User: Which surface of the target does this antibody Fv cover? The target is the OBG-type G domain of GTPase Obg from Wolbachia pipientis wMel.

Target sequence: SDVGIIGMPNAGKSKFLTRCSNSDTKVGDYPFTTVRPHLGMVKVDDSEVVIADIPGIITDAHLGVGLGHKFLKHIERCQILLHLIDVTHDDVVLAYSCIHNELELYNSDLVEKEEIVVLNKCDLLREAEILEKKNHLANYLNKEVLCLSINGDLQPILRLLSEKLKKSNS

Starting design: VH: EVQLVQSGAEVKKPGSSVKVSCKASGYNFSRSAISWVRQAPGQGLEWMGEIFIYSGRTYYAQKFQGRVTITADESTSTAYMELSSLRSEDTAVYYCARKDLVRRSILYWGQGTLVTVSS VL: NFMLTQPHSVSESPGKTVTISCTRSSGSIGKNYVQWYQQRPGSAPTTVIYRYNQRPSGVPDRFSGSIDSSSNSASLTISGLKTEDEADYYCQSQESSTRQLVFGGGTKLTVL

Here is the predicted structure of the unmutated complex.
């Protein structure tokens, strides 16, 4: 996979993949689990990008099972992470931080992987609220945070992903 | 402003237990792990274990496995460390420390709690 | 498990620069972040460097951190030494496989 989509449950990962894939979403096969990553081939300009929806990072922490580590192998193969965060979450910094903590507990190299951070579902809040959360998270991370509406245009994010992938191959 | 305020000094007999509290303020308690570090008189820093607040998951130093229990109460923003079967060698200052999940590092320390174990 | 070895003490004059080393016995220094803590007598530690070379808010830029892969070590450098810098300094890193946090033995810095 070129790109891995990460985020809390209900961050919109599966919908993002469905919206950017035309028809050929494939289920990653792993014979001993009922939870599998979804893969999509996405065309961006004249290029194709393989995007994976990485489920299960924080599904059942209270159970103590290693469901997350099986899917974290897919993250190791990704060049770029797309981190989706539900903007309506009470604490967007916490939502971000939980995902990164699970990555670090698995493999500390993963937290340094190239990452694009996106507040998703932005059409559900007023513009002032979105800006407040965006700025708060961006200042906390000292990095750019993007916004996406549930039905918003995906092309700016897809082009950004394609550009970053081209740089990593040069 | 981030603060970690620990419970007061305690004097304990060998074989007993001690429970030190660490009350956090000035940040979202769930955004952190709380580590416990002790320092015997004239000695260096020794990690005991930590708890990740959002999940309740704990990790303990091998030396203390079986004697230490670390818990947290999100409703009061308080973490606890309980050390059982105390010995004189457990006399130390016990610190709680906040590990920032984004920066993945201890950035803030409590003031310390002196626990003295004597007959 | 691994050890972090620091010199027992270092000393230097005000206004000068001192470097405190932290050598990792096994595994690569570059695979697990190194933090540095300052502890003045009678006080709790404070974090002066995290993630090899980052300063928390409020820590002067005369404190800096680095690593050297060839010697498998991290270093804390304090320039423009002040008498208030006299303290014990500890490095700290993590064992990935066991999630164990490991502290160095500490270095007493004397400012003469």

Expert: It covers a mostly helical face, where the target's hydrophobic L94, L105 and Y140 lie among acidic residues such as D91, E102, D109 and E112. Every structure and outcome here is predicted, and none comes from measurement. Binder residues carry VH or VL, target residues have no prefix, and numbering is sequential along each chain.

User: VH Y54 in CDR-H2 rests against C98 and N101 and hydrogen-bonds to N101 and E102. VH R103 in CDR-H3 hydrogen-bonds to the Y140 backbone. If built, would a VH Y54F plus VH R103L variant beat the start?

Expert: Probably not; it is predicted to fall far short, with no reliable pose. Both substitutions remove hydrogen-bonding groups, a plausible cause, though their effects can't be separated.

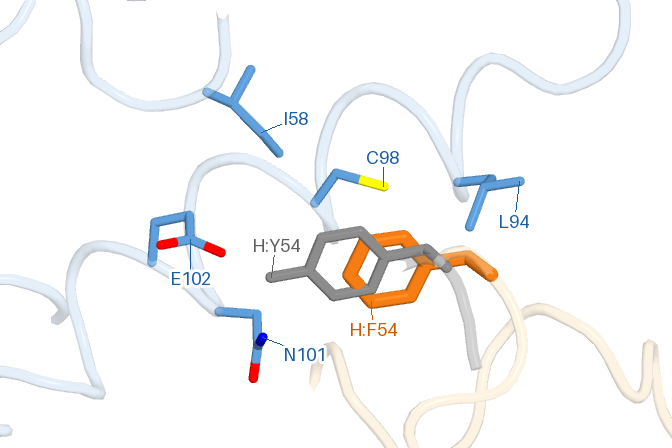
VH Y54F near C98, N101 and E102, with the old side chain gray, the new one orange and target residues blue. Each close-up shows one of several predicted models, with close polar atoms joined by dashes; the text counts only contacts that most of the models share.

User: VL K31 in CDR-L1 forms a salt bridge with D109. Would VL K31Y disrupt binding?

Expert: Yes, predicted binding is severely disrupted, and the Fv's placement becomes uncertain. Tyrosine has no positive charge to offer D109, which suggests that this pairing matters.

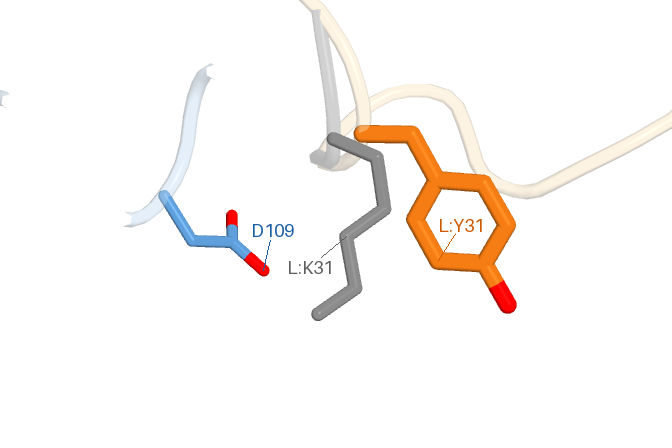
VL K31Y beside D109, overlaid on the earlier design's pose.

User: VL R99 in CDR-L3 lies against L105. Is the VL R99Y variant a poorer binder than the current lead?

Expert: Yes, it is expected to be poorer. Tyrosine still reaches L105, but VH V102 loses Y96 and S97, and VH R103 loses its backbone hydrogen bond. The rigid ring may disturb how CDR-H3 sits.

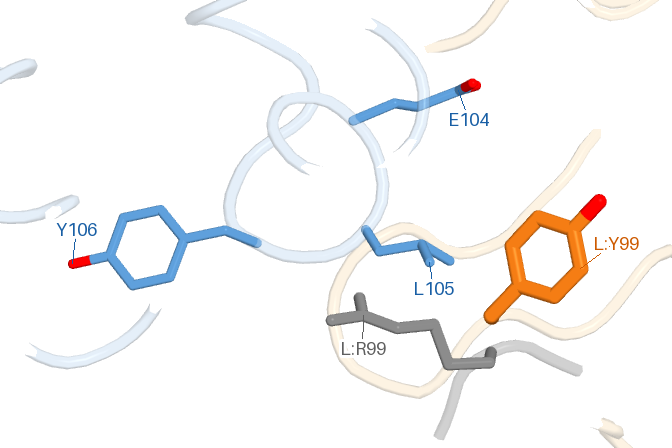
VL R99Y near E104, L105 and Y106.

User: VH R57 in CDR-H2 pairs with E102, and VH L101 in CDR-H3 touches S97. Consider VH R57M with VH L101H. Do they raise, lower or preserve binding?

Expert: They lower predicted binding sharply, leaving no dependable pose. The lost charge, the polar ring replacing leucine, or both could be responsible.

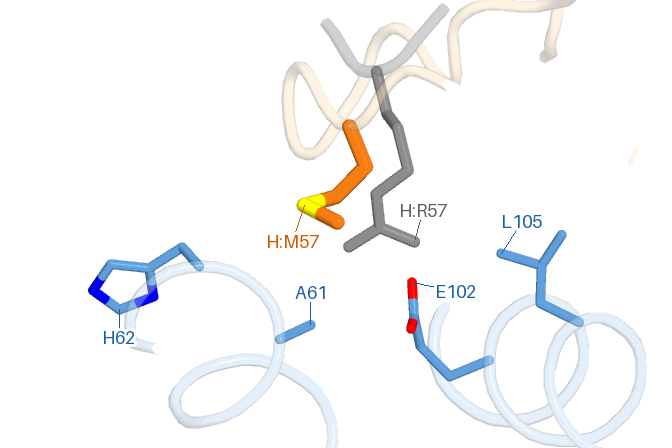
VH R57M near H62, E102 and L105.

User: VH R31 in CDR-H1 forms a salt bridge with D91 and lies across V93 and L94, while VL N32 in CDR-L1 grazes S108. What do VH R31Y and VL N32D do to the strength of the complex?

Expert: They greatly weaken the modelled complex, and no clear arrangement emerges. Tyrosine gives up the salt bridge, and aspartate adds negative charge near an acidic surface, so either could hurt.

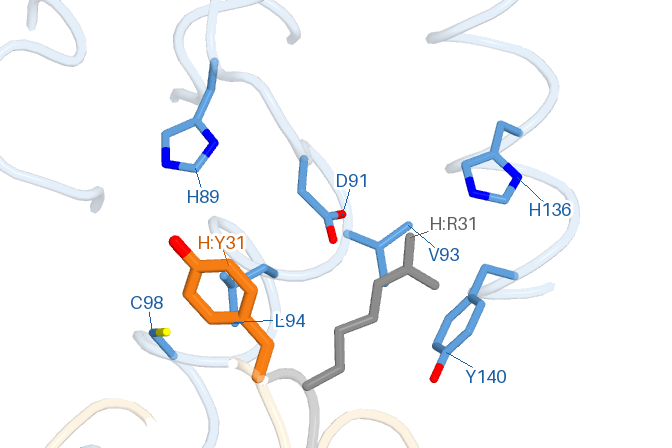
VH R31Y near D91, V93 and L94, overlaid on the earlier design's pose.

User: VL Y33 in CDR-L1 touches and hydrogen-bonds to E112, and VH R57 has its E102 salt bridge. Would a variant with VH R57N and VL Y33R outdo the current lead?

Expert: Probably not; they are predicted to be about even, so the start remains the current lead. VH N57 only brushes H62, VL R33 hydrogen-bonds to S108, and VH R103 loses its backbone bond. Either the old contacts are dispensable or the new arginine compensates.

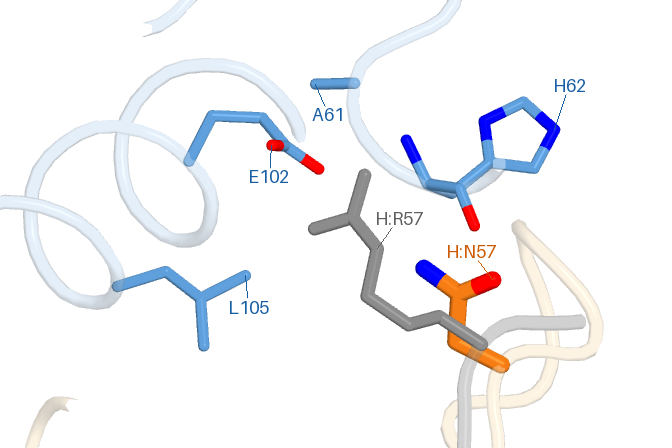
VH R57N near H62, E102 and L105.

User: VH V102 in CDR-H3 nestles among Y96, S97, Y140 and L141. Would VH V102W disrupt binding?

Expert: No, it enhances predicted binding and becomes the current lead. Tryptophan keeps Y96, Y140 and L141 and trades S97 for H100. Its broad ring probably suits this aromatic patch well enough to outweigh losing VH R103's backbone bond.

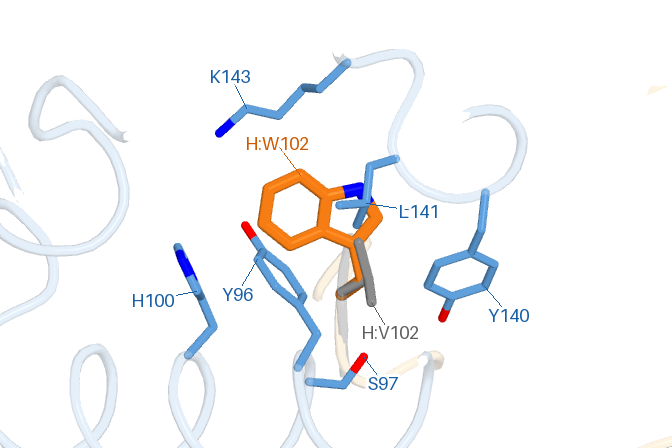
VH V102W among Y96, H100, Y140 and L141.

User: VH W102 now occupies that patch, and VH R31 adds a hydrogen bond to H136 to its earlier contacts. Is a variant with VH R31V and VH W102V a poorer binder?

Expert: Yes, far poorer by prediction, with no trustworthy pose. It differs from the start only by VH R31V, which points to the missing arginine: a short, neutral valine cannot pair with D91.

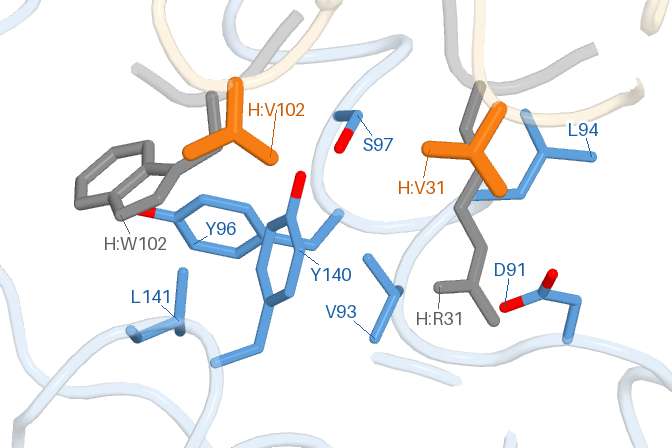
VH W102V and VH R31V, with D91, L94, Y96 and Y140.

User: Consider VH S30L in CDR-H1, where serine touches L94. Does it raise, lower or preserve binding?

Expert: It preserves computed binding and is not carried forward. Leucine also meets L94, a reasonable hydrophobic match that brings no evident gain here.

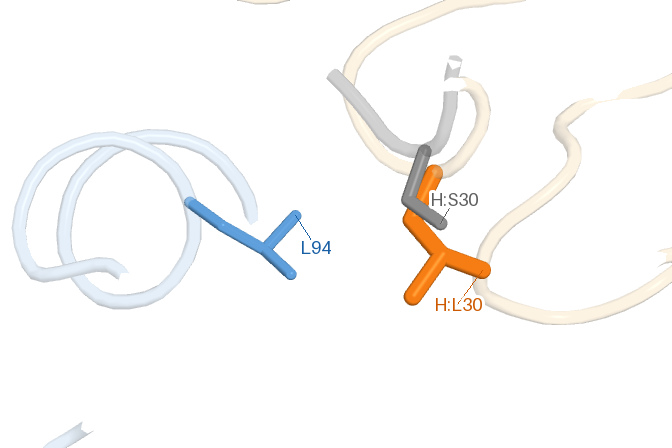
VH S30L beside L94.

User: VH S30 sits against L94, and VH Y54 hydrogen-bonds to N101 and E102. What do VH S30R and VH Y54F together do to the complex?

Expert: They are predicted to weaken it greatly, leaving its geometry unresolved. The missing tyrosine hydroxyl is again a suspect, although a bulky, charged arginine beside L94 could contribute.

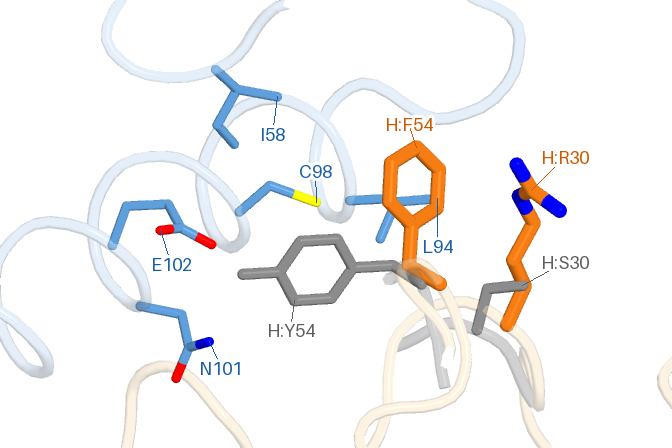
VH Y54F and VH S30R near L94, N101 and E102, overlaid on the earlier design's pose.

User: VL Q94 in CDR-L3 hydrogen-bonds to E104, as VH Y54 does to N101 and E102. Assuming VL Q94Y were combined with VH Y54F, would that beat the current lead?

Expert: Probably not; it is expected to fall short. The pose shifts, placing VH F54 against L94 and C98 and VL Y94 against L105. VH K99 and VH L101 gain contacts with N101, and the VL G30 backbone bonds to S108, but VH S30 loses L94, VH R31 loses H136 and VH R57 loses E102. Each variant carrying VH Y54F fares worse, suggesting that the hydroxyl helps position the Fv, though none isolates it.

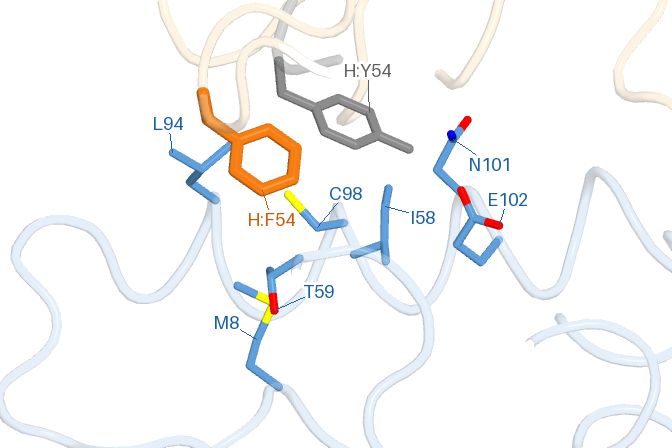
VH Y54F near L94, C98, N101 and E102.

User: VH R31 engages D91, V93, L94 and H136, while VH W102 contacts Y96, H100, Y140 and L141. Would VH R31I with VH W102I disrupt binding?

Expert: Yes, modelled binding drops. VH I31 retains only V93 and L94, VH I102 exchanges H100 for S97, and VL R99 loses a salt bridge with E104. Hydrophobic contact probably cannot replace arginine's polar bonds, but losing the tryptophan may also count.

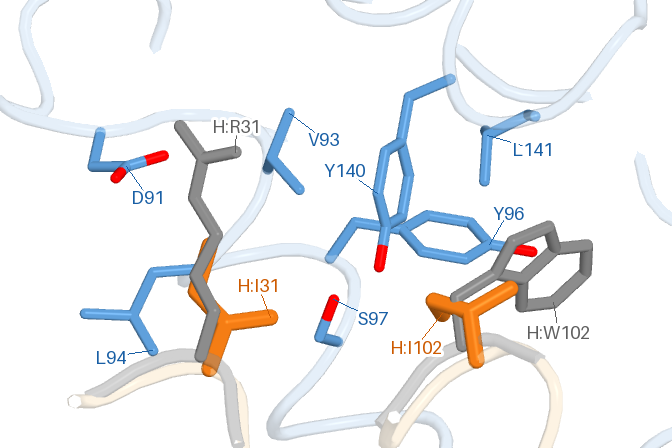
VH W102I and VH R31I, with D91, V93, Y96 and Y140.

User: VH Y59 in CDR-H2 leans on L105, and VH W102 still sits by Y96 and Y140. Is a variant with VH Y59M and VH W102V poorer than the current lead?

Expert: No, it is predicted to bind better, and both substitutions carry forward. VH M59 only skims L105, but VH F52 and VH R57 now pack there, and VH L101 reaches N101. VH V102 regains S97 in place of H100. Only VH Y59M separates this variant from the start, so it accounts for the gain over that design. Flexible methionine may let its neighbours close around L105.

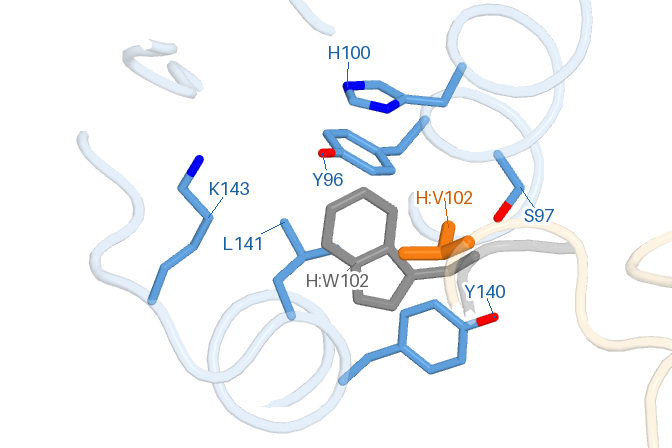
VH W102V among Y96, S97, H100 and Y140.

User: VH R31 still holds D91, V93, L94 and H136, while VH S55 in CDR-H2 has no consistent contact. Do VH R31M and VH S55I raise, lower or preserve binding?

Expert: They lower computed binding steeply, and no convincing pose remains. That fits a need for the D91 salt bridge, though the branched isoleucine might also crowd the interface.

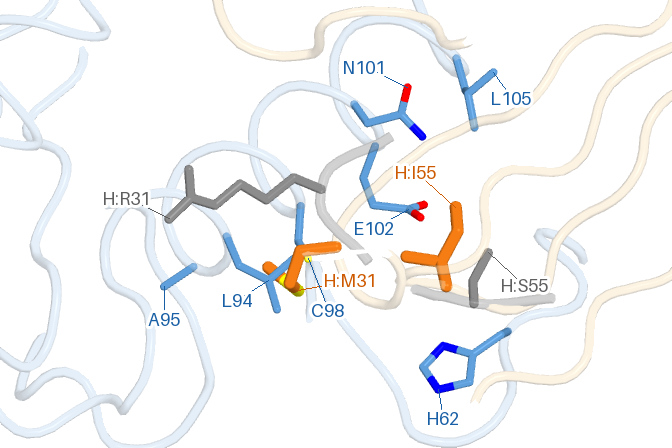
VH R31M and VH S55I, with H62, L94, C98 and E102, overlaid on the earlier design's pose.

User: VH F52 in CDR-H2 contacts N101 and L105, and VH S30 touches L94. What do VH S30L and VH F52I do to the strength of the complex?

Expert: They strengthen the modelled complex, and both are kept. VH L30 meets L94, while VH I52 keeps only L105. In CDR-H3, VH D100 and VH R103 gain packing against Y140 and VH V102 reaches H100, although VH L101 loses S97 and VH R104 loses V111. Since VH S30L alone is neutral in an earlier design, the smaller isoleucine may be what lets CDR-H3 settle, but it is not tested separately.

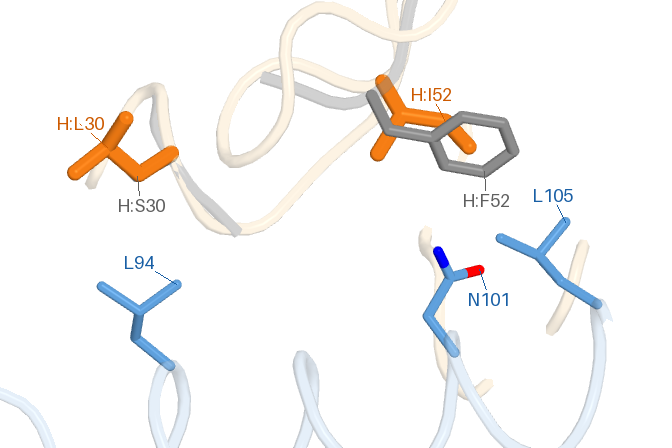
VH F52I and VH S30L, with L94, N101 and L105.

User: Which design ranks best overall?

Expert: The one carrying VH S30L, VH F52I and VH Y59M. It is predicted to bind far better than the start, with a confidently modelled interface.

Final design: VH: EVQLVQSGAEVKKPGSSVKVSCKASGYNFLRSAISWVRQAPGQGLEWMGEIIIYSGRTMYAQKFQGRVTITADESTSTAYMELSSLRSEDTAVYYCARKDLVRRSILYWGQGTLVTVSS VL: NFMLTQPHSVSESPGKTVTISCTRSSGSIGKNYVQWYQQRPGSAPTTVIYRYNQRPSGVPDRFSGSIDSSSNSASLTISGLKTEDEADYYCQSQESSTRQLVFGGGTKLTVL

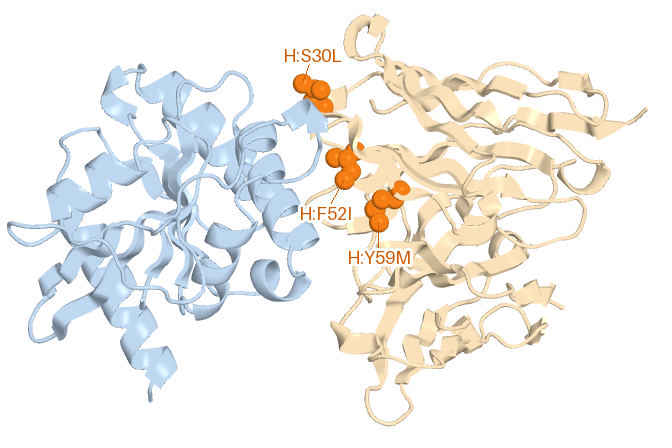
The whole final complex, with the target pale blue, the binder pale orange and side chains that differ from the start as orange spheres.

User: What does this target want from a binder?

Expert: The predictions favor positive side chains facing its acidic residues: VH R31 at D91, VL K31 at D109, VL R99 at E104, and VH R104 at E104 and E112. They also favor tyrosine at VH 54, hydrogen-bonding to N101 and E102.

Between those anchors, they favor well-fitted hydrophobic residues. VH 102 takes valine or tryptophan against Y96 and Y140, with tryptophan ahead in the direct comparison. Near L105, the best design has isoleucine at VH 52 and methionine at VH 59 in place of aromatic rings, while VH 30 accepts serine or leucine.

They argue against tyrosine at VL 31 or VL 99 and, on evidence from paired substitutions, against removing the charge at VH 31 or the hydroxyl at VH 54.